Shaping a helical minibinder to an AAA domain-containing protein

A phenylalanine on one of the target's helices is the landmark of this site, lying where both helices of the binder reach the surface. The target is an AAA domain-containing protein from Fusobacteriaceae, and the binder is a 73-residue miniprotein. Every structure and every effect on binding described here is computed, not measured.

Target sequence: MGKIITIKNNKGGVGKSTLSKNIAHGLAMLDFKTALITSDAQNDSLILLGGWFEGGKGFKSFVQNGEEIKIKIRENLDYFPVETDIFGINLKSKIRNAFNSLKDNYDFIIVDCAPVFNVLNDIILEITDEIIVPIKLDKLSTAGITRLIEKAEGNKITQIVPNLYRNTKISREYFQNLSNFFNDTGVTLTNPIPESVIEEQLSEKGKTIWETQSKKAEELQSLYGEIIGGIIND

Starting binder: KKLTAEQRKEVLKLIFEAVVVYGDLMEMAENGDDDEEKKEELQEKYEELKERIEEIIEQAEEEDERRRRRRRR

Structure prediction before any mutation:
């Protein structure tokens, strides 16, 4: 039975799709059969992987009638595009069945979850095994993250990922002060993933952080390795 | 790991609330804001949130220890 890992924050601009593609490809490179699914019809993580969705049929069609539409975007990595964000309330059980089918065929199912609450996303949060929450260590709106915490079972949120981090003296002190809150909680506050020119350049080329020989990528590769280690060892 | 799902949910809410308060203090420092009453209010709120988090964790440790003792009987 495969494991569903959902990457979600109800605030946009936290680098969620970038995290999703790098985590999913990392798992695939470790020889885990991996699915990457988005609940956002923009399909941003596909674009970041250098893929293209012409429209038409996608994950909603799979849910409705079993018509599997997927793109083999890398070895061991299949992407499931979504043609629309709109799923009717009458599709709840079919959404569950579609994810159960994916759990039979993949070791990991990574869900790049849209920042809204709707029928599809509510079912994803119900059936997910783990939730990874990217955040920015800036002035955050608490409303979105509080609502996510309320909708999720508390033991499903396993990693909080400070992302797009700017390494200043004040930011380092802030992170260190906050890291002590997570001791003994069962939730990992990861080391921050910095804003990075090499990541931006790779994303523009449709590549992941793993698809470079540049030593400039080594810090990010190590940080993603820690996140992936937490996924595999949970 | 000793936290129940409900305790973890509450601790997470408190942690993110503390993150916002800490961010407000950092913004005041960065902007040179010298409103001492606002700064003190935010510092008190931050310490209150920190204490509530610590209380929940301590309570969970005591509850877990009591459950282990009962299972041995």

The landmark is F181. Throughout, residues numbered above 100 belong to the target and all others to the binder. Each round applies its swaps to the running best, initially the starting binder.

The first round is R8E+F16Y+K50L. R8, on the first helix, hydrogen-bonds to the backbone of N155 and T185. F16 nestles among I135, I145, I149 and I160, and K50, on the second helix, rests against F181. The calculation disfavors the trio. No reliable binding mode emerges, perhaps because glutamate cannot donate arginine's hydrogen bonds and tyrosine brings a hydroxyl into a greasy pocket.

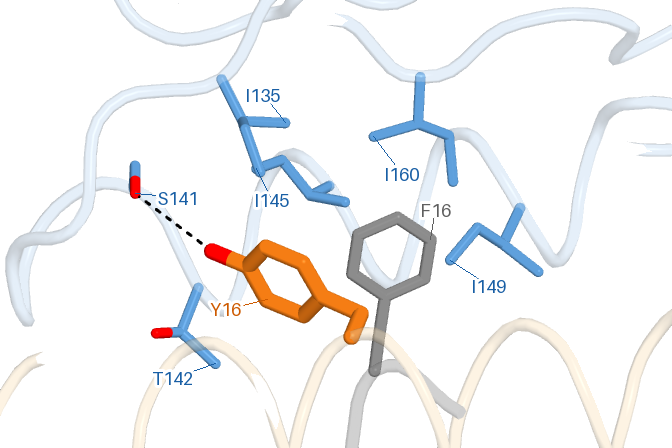
F16Y near target I135, I145, I149 and I160, with the old side chain gray, the new one orange and target residues blue. These views use one predicted model apiece and draw its polar contacts as dashes; the text counts only contacts that most of the models share.

Next comes A5G+L12R+F16A. A5 grazes G154 and N155, while L12 lies against I149, I157 and V187, beside F16. Predicted affinity decreases sharply, and the binder's placement becomes uncertain. Burying a charge while emptying the neighboring pocket is a likely cause.

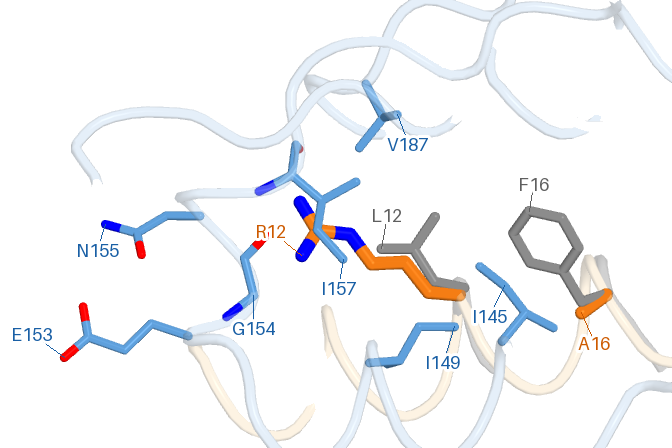
L12R and F16A, laid onto the earlier design's pose, near target I145, I149, I157 and V187.

In I15H+Y46L, the old isoleucine touches F181 and F182, and the old tyrosine leans on F181 while hydrogen-bonding to N177. The pair is expected to hurt badly. The model finds no dependable pose, possibly because polar histidine suits the aromatic patch poorly.

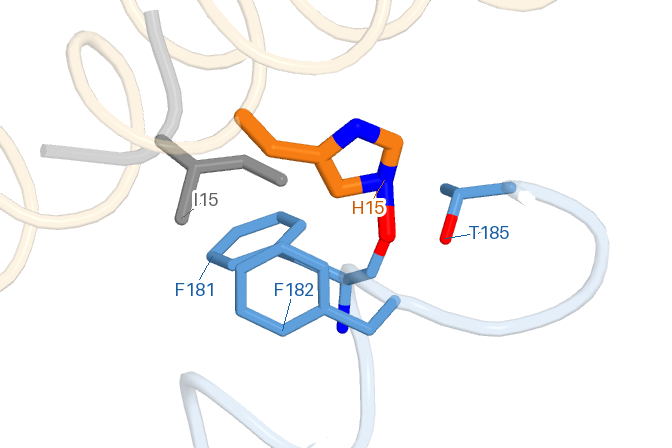
I15H beside target F181, F182 and T185.

Round four, A5S+Y46D, revisits the alanine near G154 and the tyrosine at N177 and F181. Predicted affinity increases, making this the running best. S5 only brushes G154, and D46 touches F181 without bonding to N177. R8 gains a hydrogen bond to the G154 backbone, though other contacts fade, and the interface offers no clear explanation for the gain.

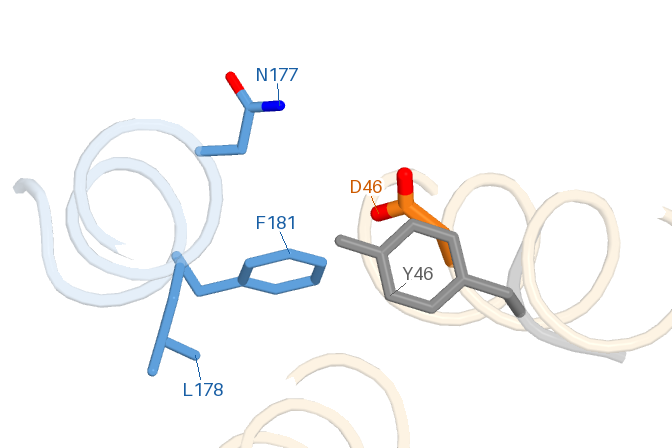
Y46D near target N177, L178 and F181.

L49N+K50R changes neighbors on the second helix that both rest against F181. The calculation strongly disfavors it. R50 keeps its contact but N49 has no lasting one, suggesting that the ring loses useful nonpolar cover.

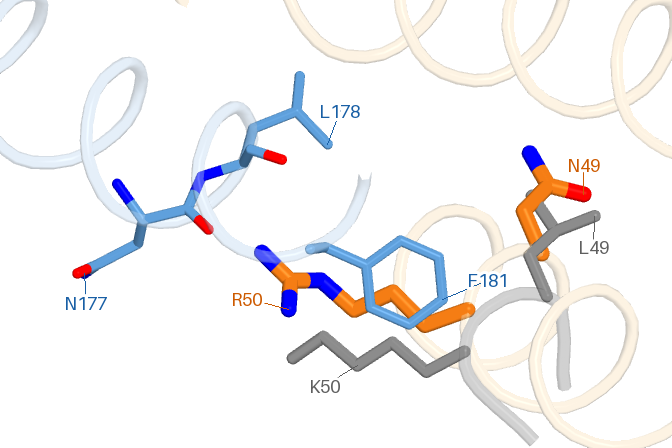
L49N and K50R near target N177, L178 and F181.

Round six is K1S+V19Y+Y22F. K1 has no steady partner, V19 touches L140 and L178, and Y22 contacts Y174, N177, L178 and F181. The set is expected to help and becomes the running best. The binder shifts: Y19 reaches between T142, Y174 and L178 to hydrogen-bond with the D138 backbone, and F22 meets E173, Y174 and N177. S1 bonds to the T185 backbone, and S5 to G154 and N155. Better filling and new polar anchors plausibly contribute, but no swap is tested alone.

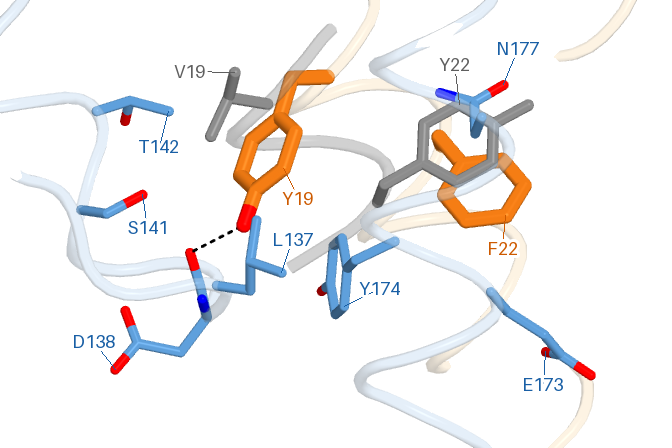
V19Y and Y22F near target D138, T142, E173, Y174 and N177.

L12K+K13R+E30A alters the leucine against I149, I157 and V187, a lysine touching I149, and a glutamate skimming I170. Predicted affinity falls steeply, with no trustworthy complex. As in round two, a positive charge at position 12 probably clashes with its nonpolar surroundings.

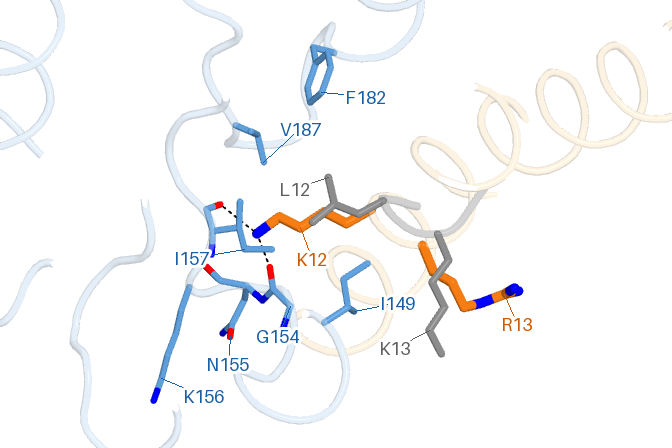
L12K and K13R near target I149, I157, F182 and V187.

I15F+G23W enlarges the isoleucine at F181 and F182 and a glycine that just reaches Y174. This is expected to hurt considerably. F15 adds L178, and W23 spreads over L137, D138, K139 and I170, but S5 loses its bond to the N155 side chain and F16 leaves L178. The added bulk may disturb how the helix sits.

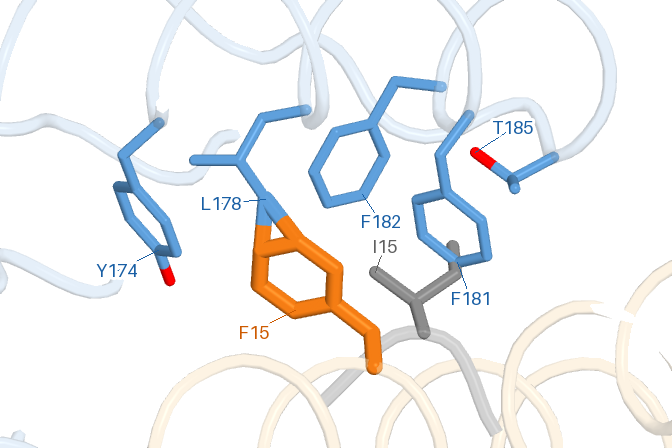
I15F near target L178, F181 and F182.

Round nine is R8K+V11L+F16Y. R8 now bonds to the backbone of N155, I157 and T185, V11 grazes T185, and F16 lies among I145, I160, L178 and F182. The variant is heavily disfavored by the calculation, which cannot place it with confidence. Lysine keeps the charge but lacks arginine's branched array of donors, and the tyrosine hydroxyl is again a suspect.

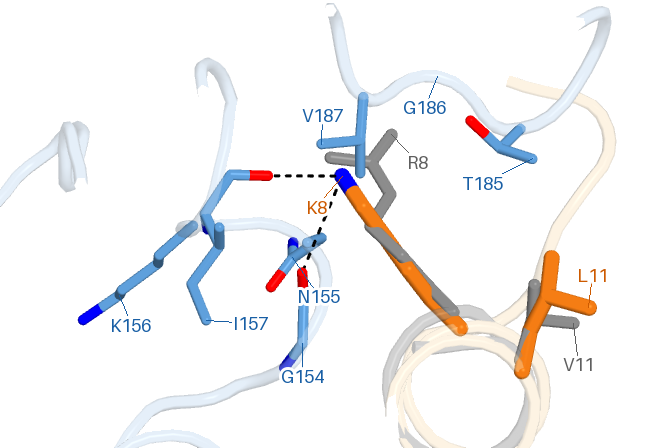
R8K and V11L near target N155, I157, T185 and V187.

F22L+M26T+K50I replaces F22, against E173, Y174 and N177, M26, against I170, E173 and Y174, and K50, against F181. A large decrease in predicted affinity follows. I50 still meets F181, but L22 and T26 retain only Y174. Shortening both neighbors together may leave this target helix too thinly covered.

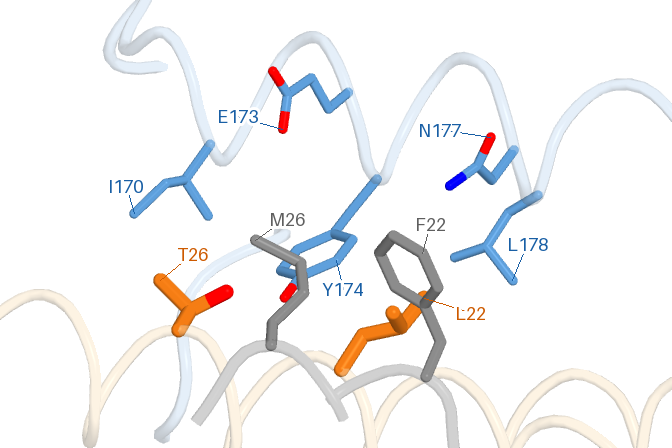
F22L and M26T near target I170, E173, Y174 and N177.

S5T+L12W+I57Q changes the serine bonded to G154 and N155, the leucine beside I157 and V187, and an isoleucine skirting the N183 to T185 loop. The swaps are expected to hurt greatly, and no convincing pose results. Tryptophan is hydrophobic but may simply be too large for leucine's niche.

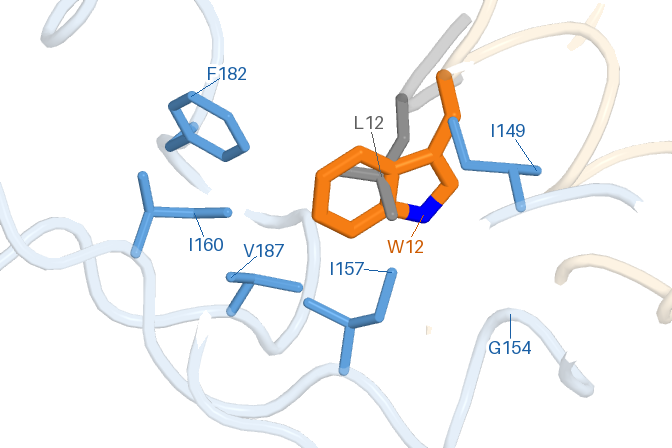
L12W near target I149, I157, I160 and V187.

In F16L+K50R+I57D, the outgoing residues occupy the I145 and I160 pocket, rest against F181, and skirt the D184 loop, respectively. Predicted affinity drops markedly. R50 holds F181, D57 makes no stable contact, and L16 touches only I145 and I149. Leucine seems too short to reach I160, and aspartate may be unwelcome near acidic D184.

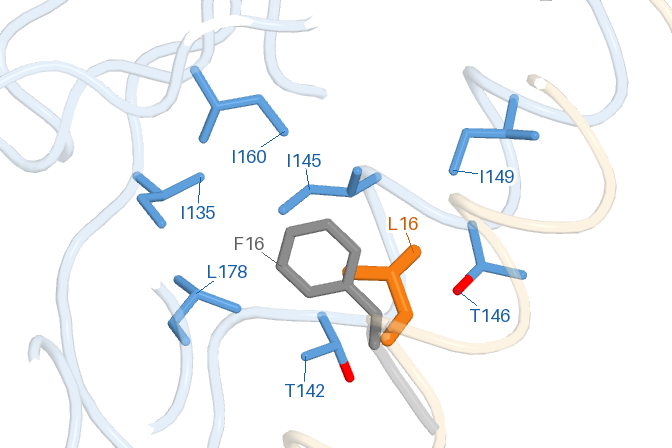
F16L near target I145, I149, I160 and L178.

V20G+I57L takes a valine touching T142 and the same isoleucine at the loop's edge. Predicted affinity is essentially unchanged, and the running best stands. G20 barely reaches T142, and L57 brushes the loop much as before. Both positions appear peripheral, although opposing effects could cancel.

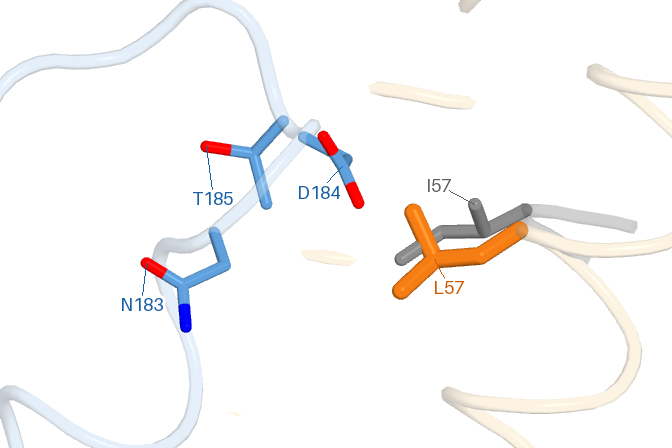
I57L beside target N183, D184 and T185.

I15L+F16P+V20D acts on the first helix where it meets F181 and F182, the I160 pocket, and T142. The calculation strongly disfavors the combination and yields no credible docking arrangement. Proline probably distorts the helix as well as removing the ring from the pocket.

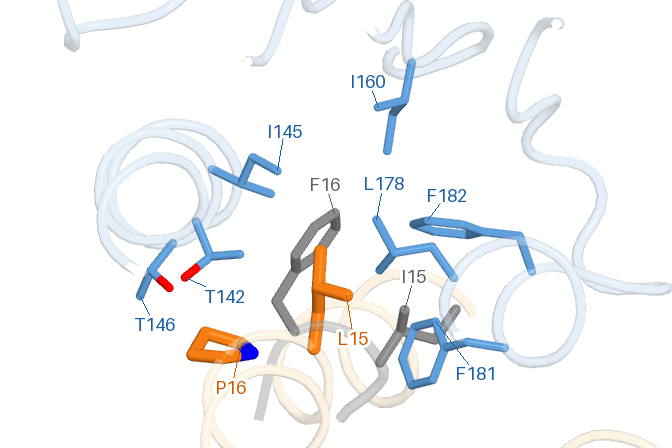
I15L and F16P near target I145, I160, F181 and F182.

Round fifteen is L3K+S5N+K50E. L3 lies against T185, S5 bonds to G154 and N155, and K50 touches F181. It is expected to hurt substantially. N5 keeps the backbone bonds and E50 still meets F181, but K3 loses T185. With the S1 bond to T185 and the R8 bond to I157 also gone, the binder's N-terminal end appears to loosen.

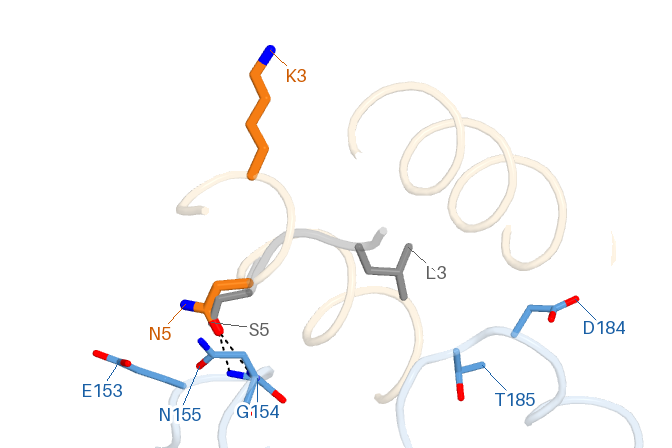
L3K and S5N near target G154, N155 and T185.

K13L+F22L+D46Y changes the lysine against I149, the phenylalanine along E173, Y174 and N177, and an aspartate that by now has no steady contact. The calculation favors it, giving a new running best. L13 covers I149 and E150, L22 holds Y174 and N177, and the restored Y46 regains F181 and its hydrogen bond to N177. Added nonpolar contact is a plausible reason. F22L also appeared in the disfavored tenth round, and tyrosine 46 was removed in the favored fourth, so neither can be judged apart from its context.

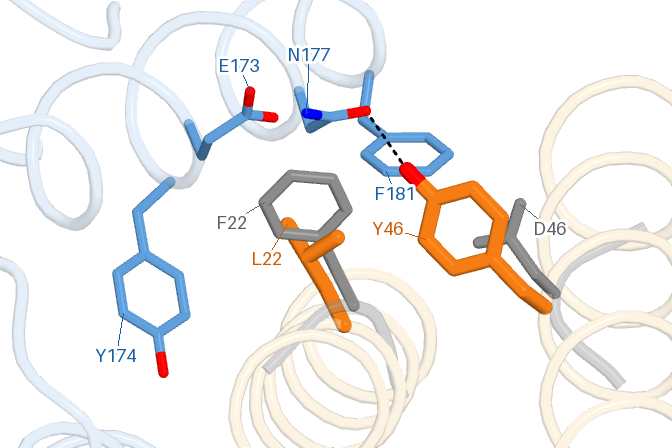
F22L and D46Y near target E173, Y174, N177 and F181.

This design is the overall best. It carries K1S+A5S+K13L+V19Y+Y22L relative to the start, with a confidently modelled interface and much higher predicted affinity.

Final binder: SKLTSEQRKEVLLLIFEAYVVLGDLMEMAENGDDDEEKKEELQEKYEELKERIEEIIEQAEEEDERRRRRRRR

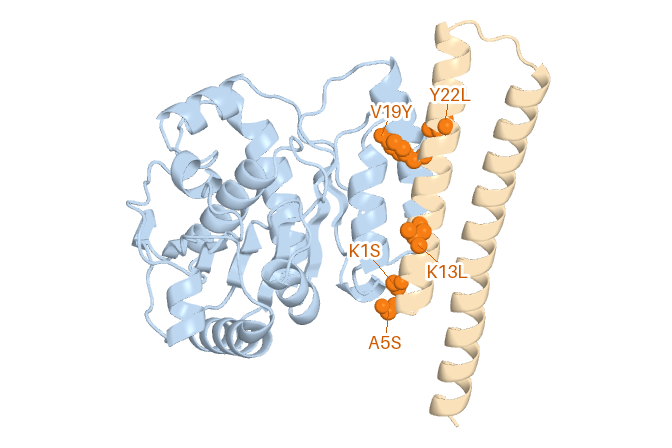
The final complex, with the target pale blue, the binder pale orange and side chains that differ from the start as orange spheres.

The predictions favor a binder whose first helix lays well-fitted nonpolar side chains along the target: L12 against I149, I157 and V187, I15 against F181 and F182, and F16 reaching I145 and I160. L13 extends this surface, L22 and M26 cover Y174, and the second helix shelters F181, with Y46 also bonding to N177. Around this core, the favored design supplies hydrogen-bond donors to exposed target backbone: R8 at N155, I157 and T185, small serines at positions 1 and 5, and Y19 at D138. D24 and E27 pair with K139, though neither was varied.

Because swaps always came in groups, the warnings rest on patterns. The predictions argue against charge or great bulk at position 12, replacing I15, F16 or R8 even with close relatives, and crowding position 23. Positions 20 and 57 look more forgiving, though variants with aspartate at either were disfavored.